Mutating a nanobody against a Thalassobacillus PilZ domain protein

The target is a PilZ domain-containing protein from Thalassobacillus, possibly just one domain of it. Its binding site lies mainly on β-strands, with loops and a helix at the margin. All structures and binding effects described here are computational predictions, not measurements.

Target sequence: MYYRRNEAFRYSFEPNLAAKFIANTSEQTKGELHILDISLHGMKVNLPAHPYQKGDKIFIQFMLVNQQFDVDGEIVWLKPLGKKVQAGVQLSTTESVRKQLVDQLKVYAKKKNDSAG

Starting nanobody: QVQLQESGGGLEQAGDSLRLSCAASGLTSIIGPMGWFRQAPGKEREFVAYISAFDDTTYYTNSVKGRFTISRDNAKNTVYLQMNSLKPEDTAVYYCARRTGGRTVEDEGNYAYWGQGTQVTVSS

Predicted structure:
């Protein structure tokens, strides 16, 4: 796990992490997104193309190691990229869930390095 | 910021039916994965039923299988617990809860958001 001095905690997934989502659009869009990075309070994600709007609520489910995370959030920025949309998501998490996230990201990063290596 | 409110509890006779509702509100209008738990007087809170977020897969504790049904109405942001063939042993405060992760659905530690509960009393 990489962490720079003077920056908020942030983990970048390489490759990007597949996750399932439900977005509260007018049609309640469901599908798969990919998480590019995650912090204690946010994510950057690639969503399949759809006319999302800032303020849209989103539920995201992902796995780290053998632990499932079921997180709620809100789209706070969008960047259309042709056939996909890159988005920033502000997460609604408890301190307990944030601690679990950091712990599982450490395990995930170690297992990935061991497998690569 | 997810707020949950149970309703529909009351006094019933053994063999009767009752439906509990759990309305979700707050930061997200998406219900997500939900569970029902119950706590009888002097006992620890126990798992009752679970419904998943995407395909409505359900799981029940053994004592309620075949009698209770969990369901979801996404248009109303509401989860229901249909309780048929009630027994005095079903007497408890019933809580709905929102799962936030973990390995299992029956561990209350995997749920970070809880309602205040609704009383169900079943007399013989």
């Amino acid at each position: 796990m990489y962490y720079r001095r003077n920056e908020a905690f942030r983990y970048s997934f390489e490759p990007n992490l597949a996750a399932k989502f439900i977005a509260n659009t007018s049609e309640q869009t469901k599908g798969e997104l990919h998480i590019l990075d995650i912090s204690l309070h946010g994510m950057k994600v690639n969503l399949p193309a759809h006319p999302y709007q800032k303020g849209d609520k989103i539920f995201i489910q992902f796995m780290l190691v053998n632990q499932q995370f079921d997180v709620d959030g809100e789209i706070v920025w969008l960047k259309p990229l042709g056939k996909k949309v890159q988005a920033g998501v502000q997460l609604s998490t408890t301190e307990s869930v944030r601690k679990q996230l950091v712990d599982q990201l450490k395990v995930y990063a170690k297992k990935k390095n061991d497998s690569a290596g | 910021q997810v707020q949950l409110q149970e309703s529909g509890g009351g006094l019933e006779q053994a063999g009767d039916s009752l439906r509990l509702s759990c309305a979700a509100s707050g930061l997200t209008s998406i219900i997500g994965p939900m569970g029902w738990f119950r706590q009888a007087p002097g006992k620890e809170r126990e798992f009752v039923a679970y419904i998943s977020a995407f395909d409505d897969t359900t799981y029940y504790t053994n004592s309620v299988k075949g009698r209770f049904t969990i369901s979801r109405d996404n248009a109303k942001n509401t989860v229901y617990l249909q309780m048929n063939s009630l027994k005095p042993e079903d007497t408890a405060v019933y809580y709905c809860a929102r799962r936030t992760g973990g390995r299992t659905v029956e561990d209350e530690g995997n749920y970070a958001y809880w309602g205040q509960g609704t009383q169900v009393t079943v007399s013989s």

Residues are numbered sequentially along each chain, not by an antibody scheme. The binder's CDR1 and CDR2 cover the strand surface around target I22 and F59, while CDR3 runs alongside target Q68 to D70. Each candidate is compared with the parent, the best design so far.

What happens with F54->Y in CDR2? Predicted affinity is lower. Like the phenylalanine, the tyrosine rests against target K20, F21, I22, F59 and Q61, and it adds hydrogen bonds involving target K20 and K30. These may not repay the cost of taking a hydroxyl out of water. The parent keeps F54.

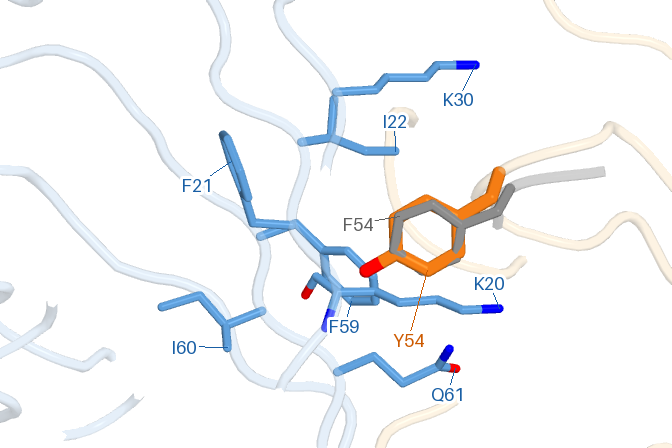
F54->Y, with the old side chain in gray, the new one in orange, and target residues including K20, I22, F59 and Q61 in blue. Dashes in these pictures mark polar contacts in a single prediction; a bond that most other predictions lack is treated as absent in the text.

How does P33->I in CDR1 fare together with R99->Y in CDR3? Predicted affinity falls sharply. The proline sits against target F59 and D70, which isoleucine only grazes. Tyrosine lies closer to target D70 than the arginine does, but binder G101 loses its backbone hydrogen bond to that residue. Either mutation could be responsible, and neither is kept.

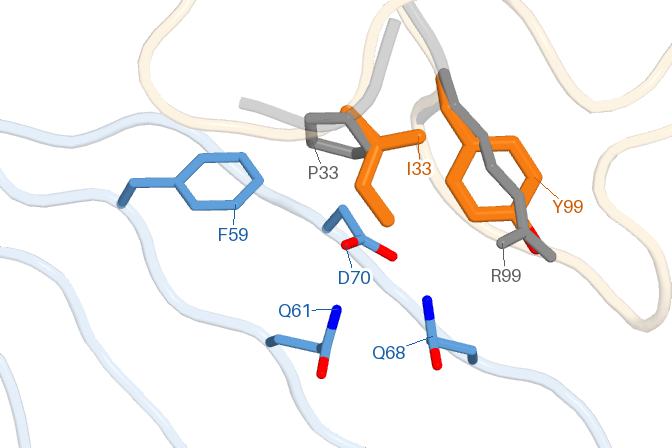
P33->I and R99->Y with target F59, Q61, Q68 and D70.

What about G32->Q in CDR1 with A53->D in CDR2? Predicted binding is greatly reduced. Glutamine reaches target F59, which glycine hardly meets, and aspartate takes over alanine's contact with the same ring. Binder I30 loses its hold on target I58 and F59. Polar groups crowding a hydrophobic patch are a plausible cause, and the pair is dropped.

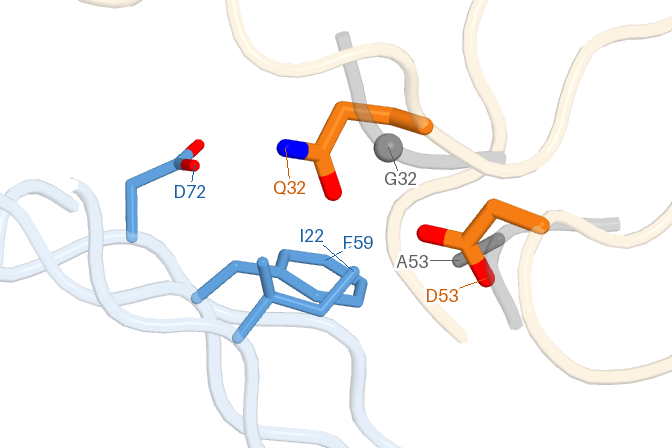
G32->Q and A53->D with target I22, F59 and D72.

What does G101->V do in CDR3? Predicted affinity rises. Glycine offers a backbone hydrogen bond to target D70, whereas valine nestles against target F69, V97 and Q100. Covering this largely nonpolar spot between strand and helix probably outweighs the loss of that bond and of some contacts made by binder I30. This candidate becomes the parent.

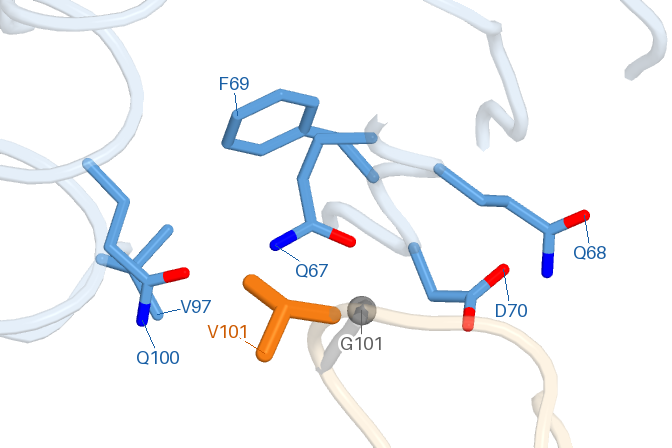
G101->V with target F69, D70, V97 and Q100.

With V101 in place, what follows from P33->N and R99->W? The pair is expected to enhance affinity. Asparagine replaces proline's nonpolar contacts with hydrogen bonds to target Q61 and D70. Tryptophan gives up the salt bridge that R99 makes with target D70 in this parent, but lies across target Q68 and D70 and hydrogen-bonds to the Q68 backbone. The pose shifts, drawing binder L27 away and restoring I30's contacts with target I22, N24 and I58. The credit cannot be divided, and both mutations join the parent.

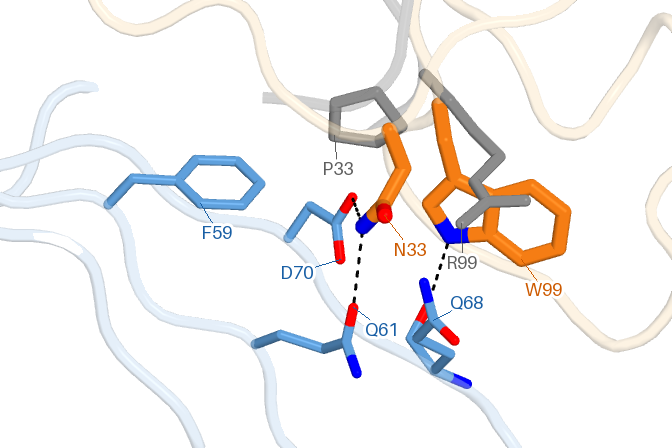
P33->N and R99->W with target F59, Q61, Q68 and D70.

Does S29->T in CDR1 make a difference? Predicted binding is essentially unchanged. Serine only brushes target N24, and threonine is similarly loose against target N24 and Q28. The added methyl seems to find little to do at this edge, so S29 stays.

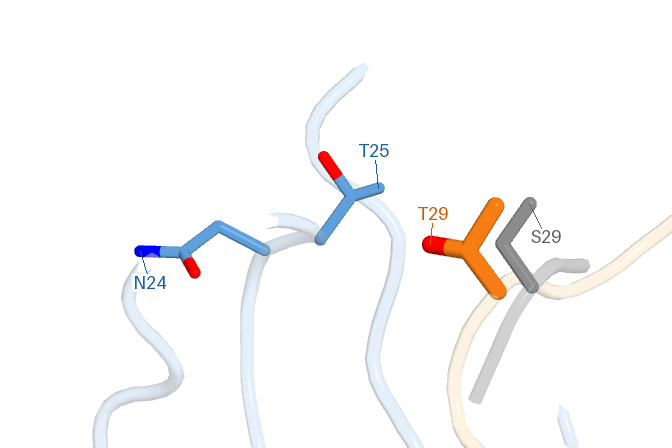
S29->T with target N24 and T25.

How does CDR3 respond to W99->I with V101->S? Predicted affinity is lower. Isoleucine scarcely reaches target Q68 and D70 and cannot supply the indole's hydrogen bond. Serine still touches target F69 and now hydrogen-bonds to target Q100, but has less nonpolar surface than valine. Either reduction in size could matter, and the parent stands.

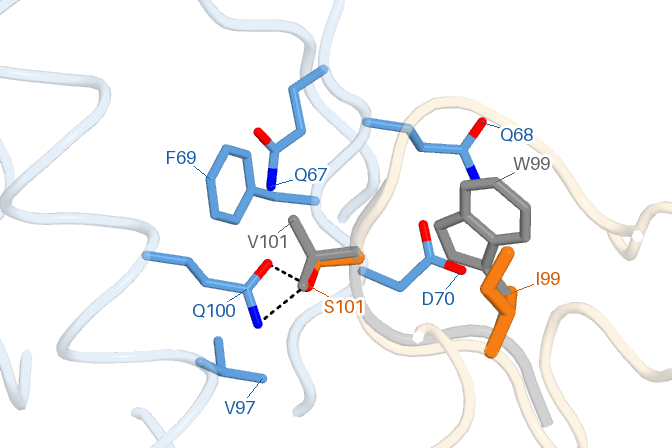
W99->I and V101->S with target Q68, F69, D70 and Q100.

What comes of pairing N33->Y with G102->Q in CDR3? Predicted affinity is much lower. Tyrosine lies against target F59 and D70 and bonds to target Q61, but lacks asparagine's bond to D70. The backbone hydrogen bond from G102 to target Q68 disappears, and glutamine finds no lasting partner. As the pose shifts, binder W99 also leaves Q68. The added bulk may pry CDR3 off the strand, and the pair is discarded.

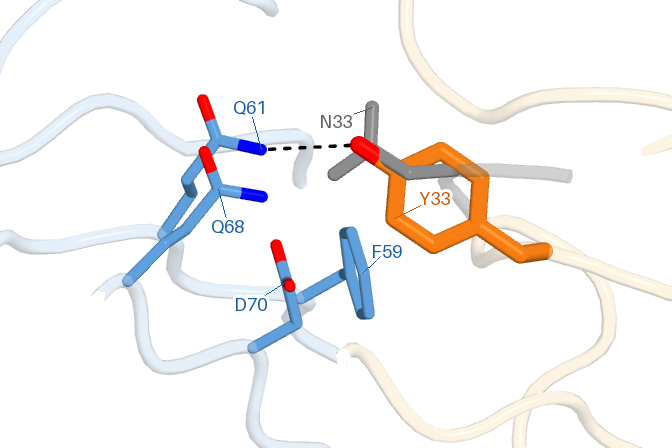
N33->Y with target F59, Q61, Q68 and D70.

What is the effect of L27->G in CDR1 with R98->F in CDR3? Predicted binding is strongly reduced. Position 27 only skims target K57 before and after. At position 98, a salt bridge with target D72 gives way to a ring contact with target F59. Losing the charge pair is the likelier cause, although glycine could also loosen CDR1. Neither mutation is retained.

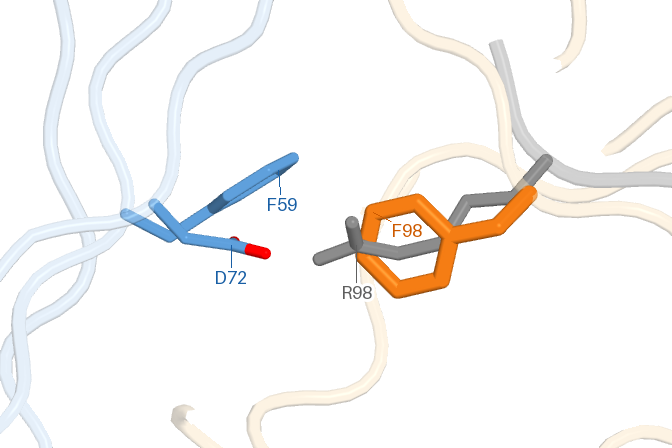
R98->F with target F59 and D72.

And V101->I? Predicted affinity stays about the same. Isoleucine meets target F69 and Q100 just as valine does, suggesting that the spot accommodates an extra carbon without rewarding it. Valine remains.

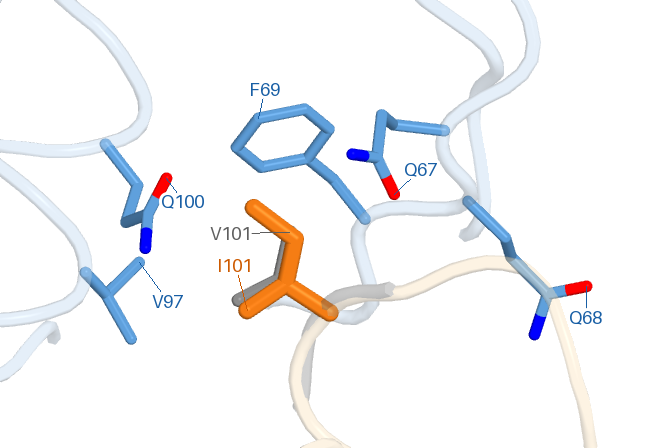
V101->I with target F69, V97 and Q100.

What results from T28->Q in CDR1 with Y113->D in CDR3? Predicted binding hardly changes. Threonine's hydrogen bond to target D72 is exchanged for a glutamine contact with target K57. Aspartate abandons tyrosine's contact with target T94, and binder R103 loses its bond to the backbone of target V65. These peripheral contacts appear to be dispensable or compensated. The parent is kept.

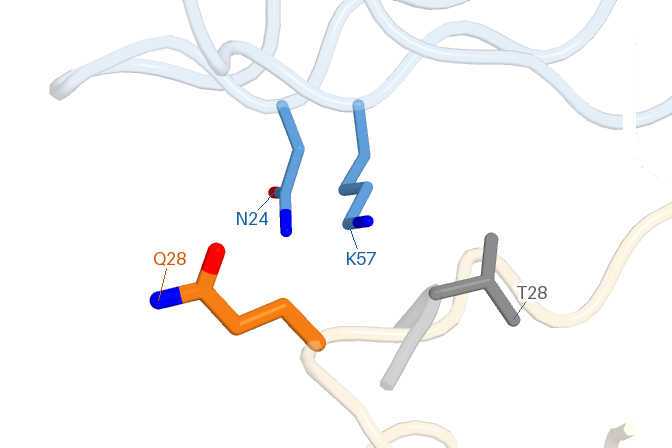
T28->Q with target N24 and K57, the old binder overlaid on the new pose.

Where does N33->L lead when combined with V101->S? Predicted affinity drops steeply. Leucine is close to asparagine in size but cannot hydrogen-bond to target Q61 or D70, and makes only glancing contacts. Serine again touches target F69 and bonds to target Q100. The drop exceeds that of the earlier S101 candidate, which points toward leucine without isolating it. Both mutations are set aside.

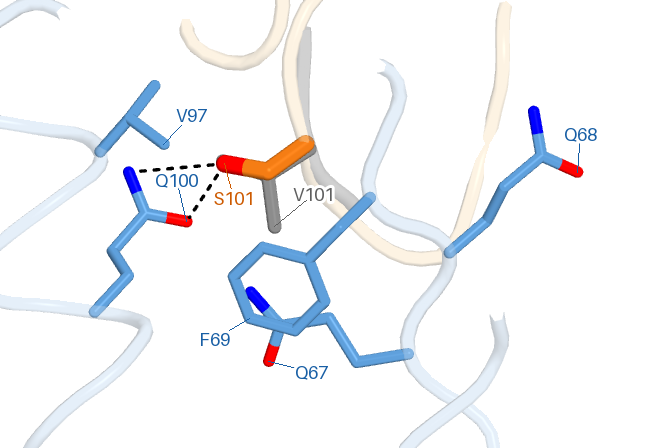
V101->S with target F69, V97 and Q100.

What does F54->N change? It is expected to reduce affinity. Asparagine keeps the contact with target I22 and the backbone bond to target K30, and adds a hydrogen bond to target Q61. However, the ring's coverage of target K20, F21 and F59 is gone, as is the bond from binder W99 to target Q68. As with tyrosine, extra polar bonding seems a poor trade for a plain phenyl ring, and F54 stays.

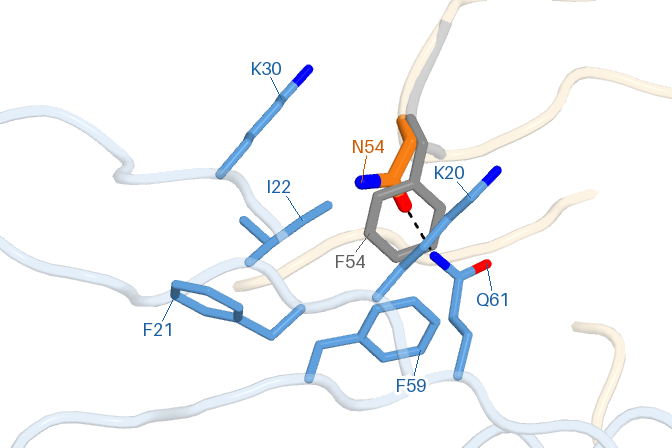
F54->N with target K20, F21, I22, F59 and Q61.

How do T28->P and G102->D fare together? Predicted affinity is far lower. Proline touches target D72 without threonine's hydrogen bond. Aspartate preserves the backbone pairing with target Q68, yet binder N33, W99 and R103 lose their bonds to target Q61, Q68 and V65, respectively. The disturbance seems centered on CDR3, and the pair is not adopted.

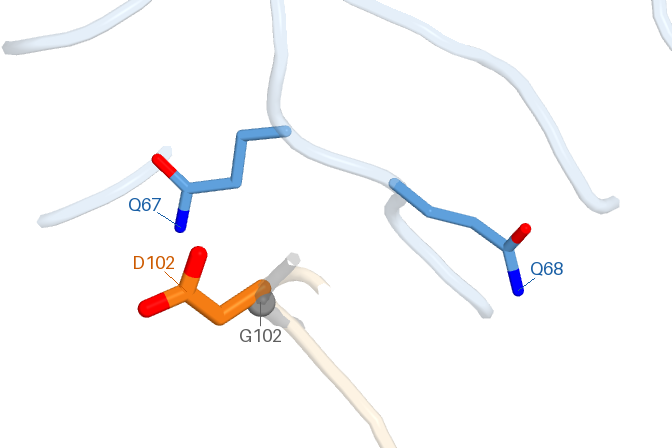
G102->D with target Q67 and Q68.

What does G102->D do by itself? Again, predicted affinity falls sharply. The backbone pairing survives and the same bonds from binder N33, W99 and R103 vanish, so the proline is not needed to explain the previous result. Taken with the glutamine candidate, this suggests that the loop needs glycine's small size or backbone freedom to seat its neighbors. G102 is kept.

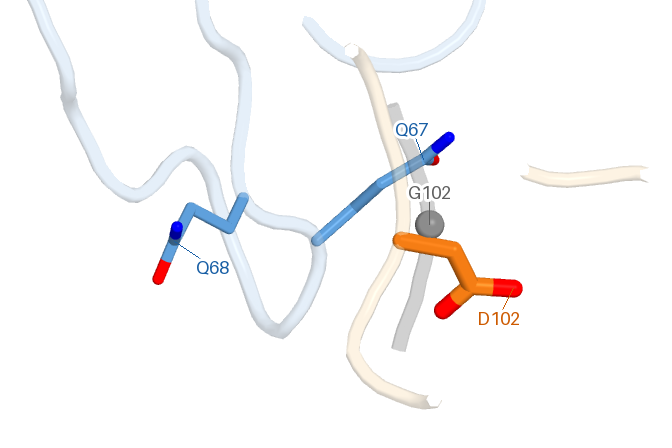
G102->D as a single mutation, with target Q67 and Q68.

What happens when R98->V accompanies R103->Y in CDR3? The pair is expected to reduce affinity greatly. Valine loses the salt bridge to target D72 and makes no stable contact in its place. R103 bonds to the backbone of target V65 and leans on target Q67, while tyrosine only brushes target N66 and Q67. Both candidates lacking R98 fare badly, which implicates the salt bridge, though each carries a second mutation. The arginines remain.

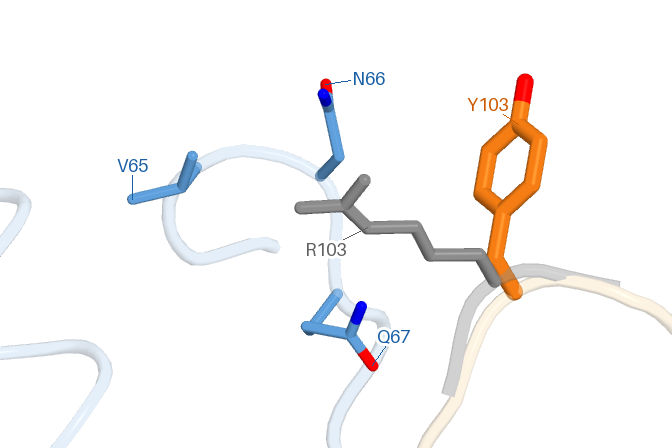
R103->Y with target V65, N66 and Q67.

How does T28->N compare with the parent? Predicted affinity is about level. Like glutamine, asparagine trades the hydrogen bond to target D72 for contact with target K57. This position appears to accept several neutral polar side chains, and T28 stays.

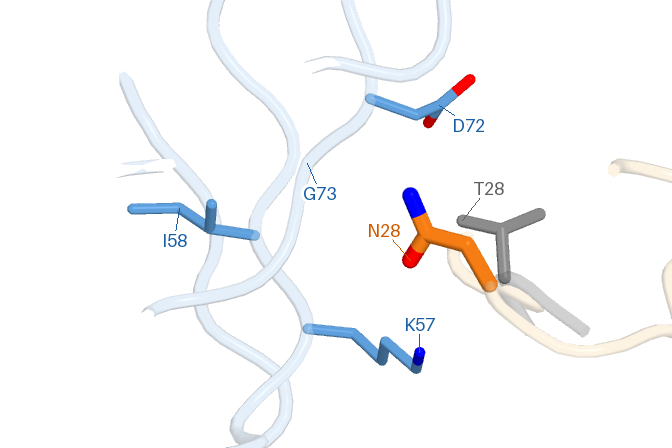
T28->N with target K57 and D72.

What does N33->Y do alone? Predicted binding is greatly reduced. Tyrosine presses against target F59 and Q61 and keeps a hydrogen bond to Q61, but the bond to target D70 is lost. The ring probably cannot link these residues as the compact amide does. This mutation could by itself account for the large loss in its earlier pairing, and it is not kept.

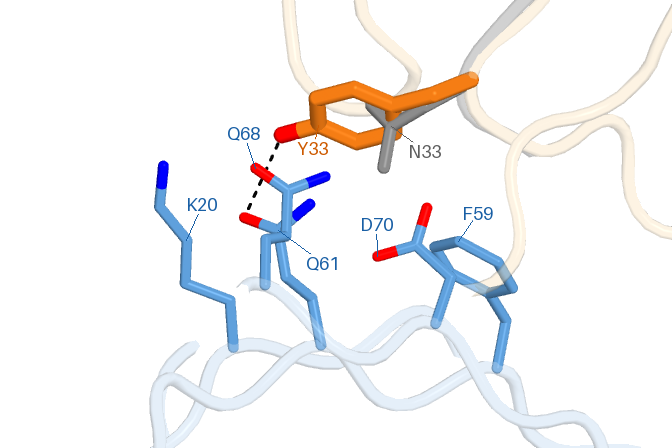
N33->Y with target F59, Q61, Q68 and D70.

The best design overall carries P33->N, R99->W and G101->V. Its interface is modelled with confidence, and its predicted affinity is much higher than that of the starting nanobody.

Final sequence: QVQLQESGGGLEQAGDSLRLSCAASGLTSIIGNMGWFRQAPGKEREFVAYISAFDDTTYYTNSVKGRFTISRDNAKNTVYLQMNSLKPEDTAVYYCARWTVGRTVEDEGNYAYWGQGTQVTVSS

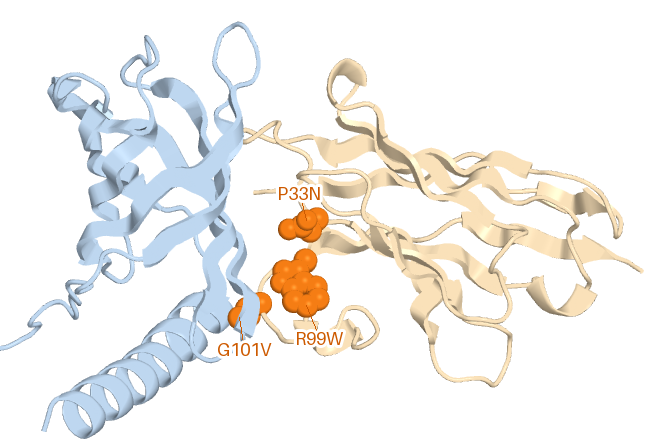
The final complex, with the target in pale blue, the binder in pale orange and the side chains that differ from the start as orange spheres.

The predictions favor a binder that covers two nonpolar areas and follows the target strand between them. On the patch around target I22 and F59, binder I30 and F54 provide the cover, with phenylalanine preferred to tyrosine or asparagine at 54. Beside target F69 and Q100, position 101 favors a branched hydrophobic side chain, either valine or isoleucine.

Along the strand, binder T100 and G102 pair backbone to backbone with target D70 and Q68, and the predictions favor keeping glycine at 102. They also favor asparagine at 33 to link target Q61 and D70, tryptophan at 99 over target Q68, and arginine at 98 opposite target D72, although the evidence for the last two comes only from paired mutations. Binder positions 28, 29 and 113 appear more forgiving.

The changes to avoid, by these predictions, are a side chain at 102, a bulky or purely hydrophobic replacement for N33, loss of the positive charge at 98, and polar groups crowded against target F59. A new hydrogen bond is not in itself a sign of higher predicted affinity, especially where it comes at the expense of nonpolar cover.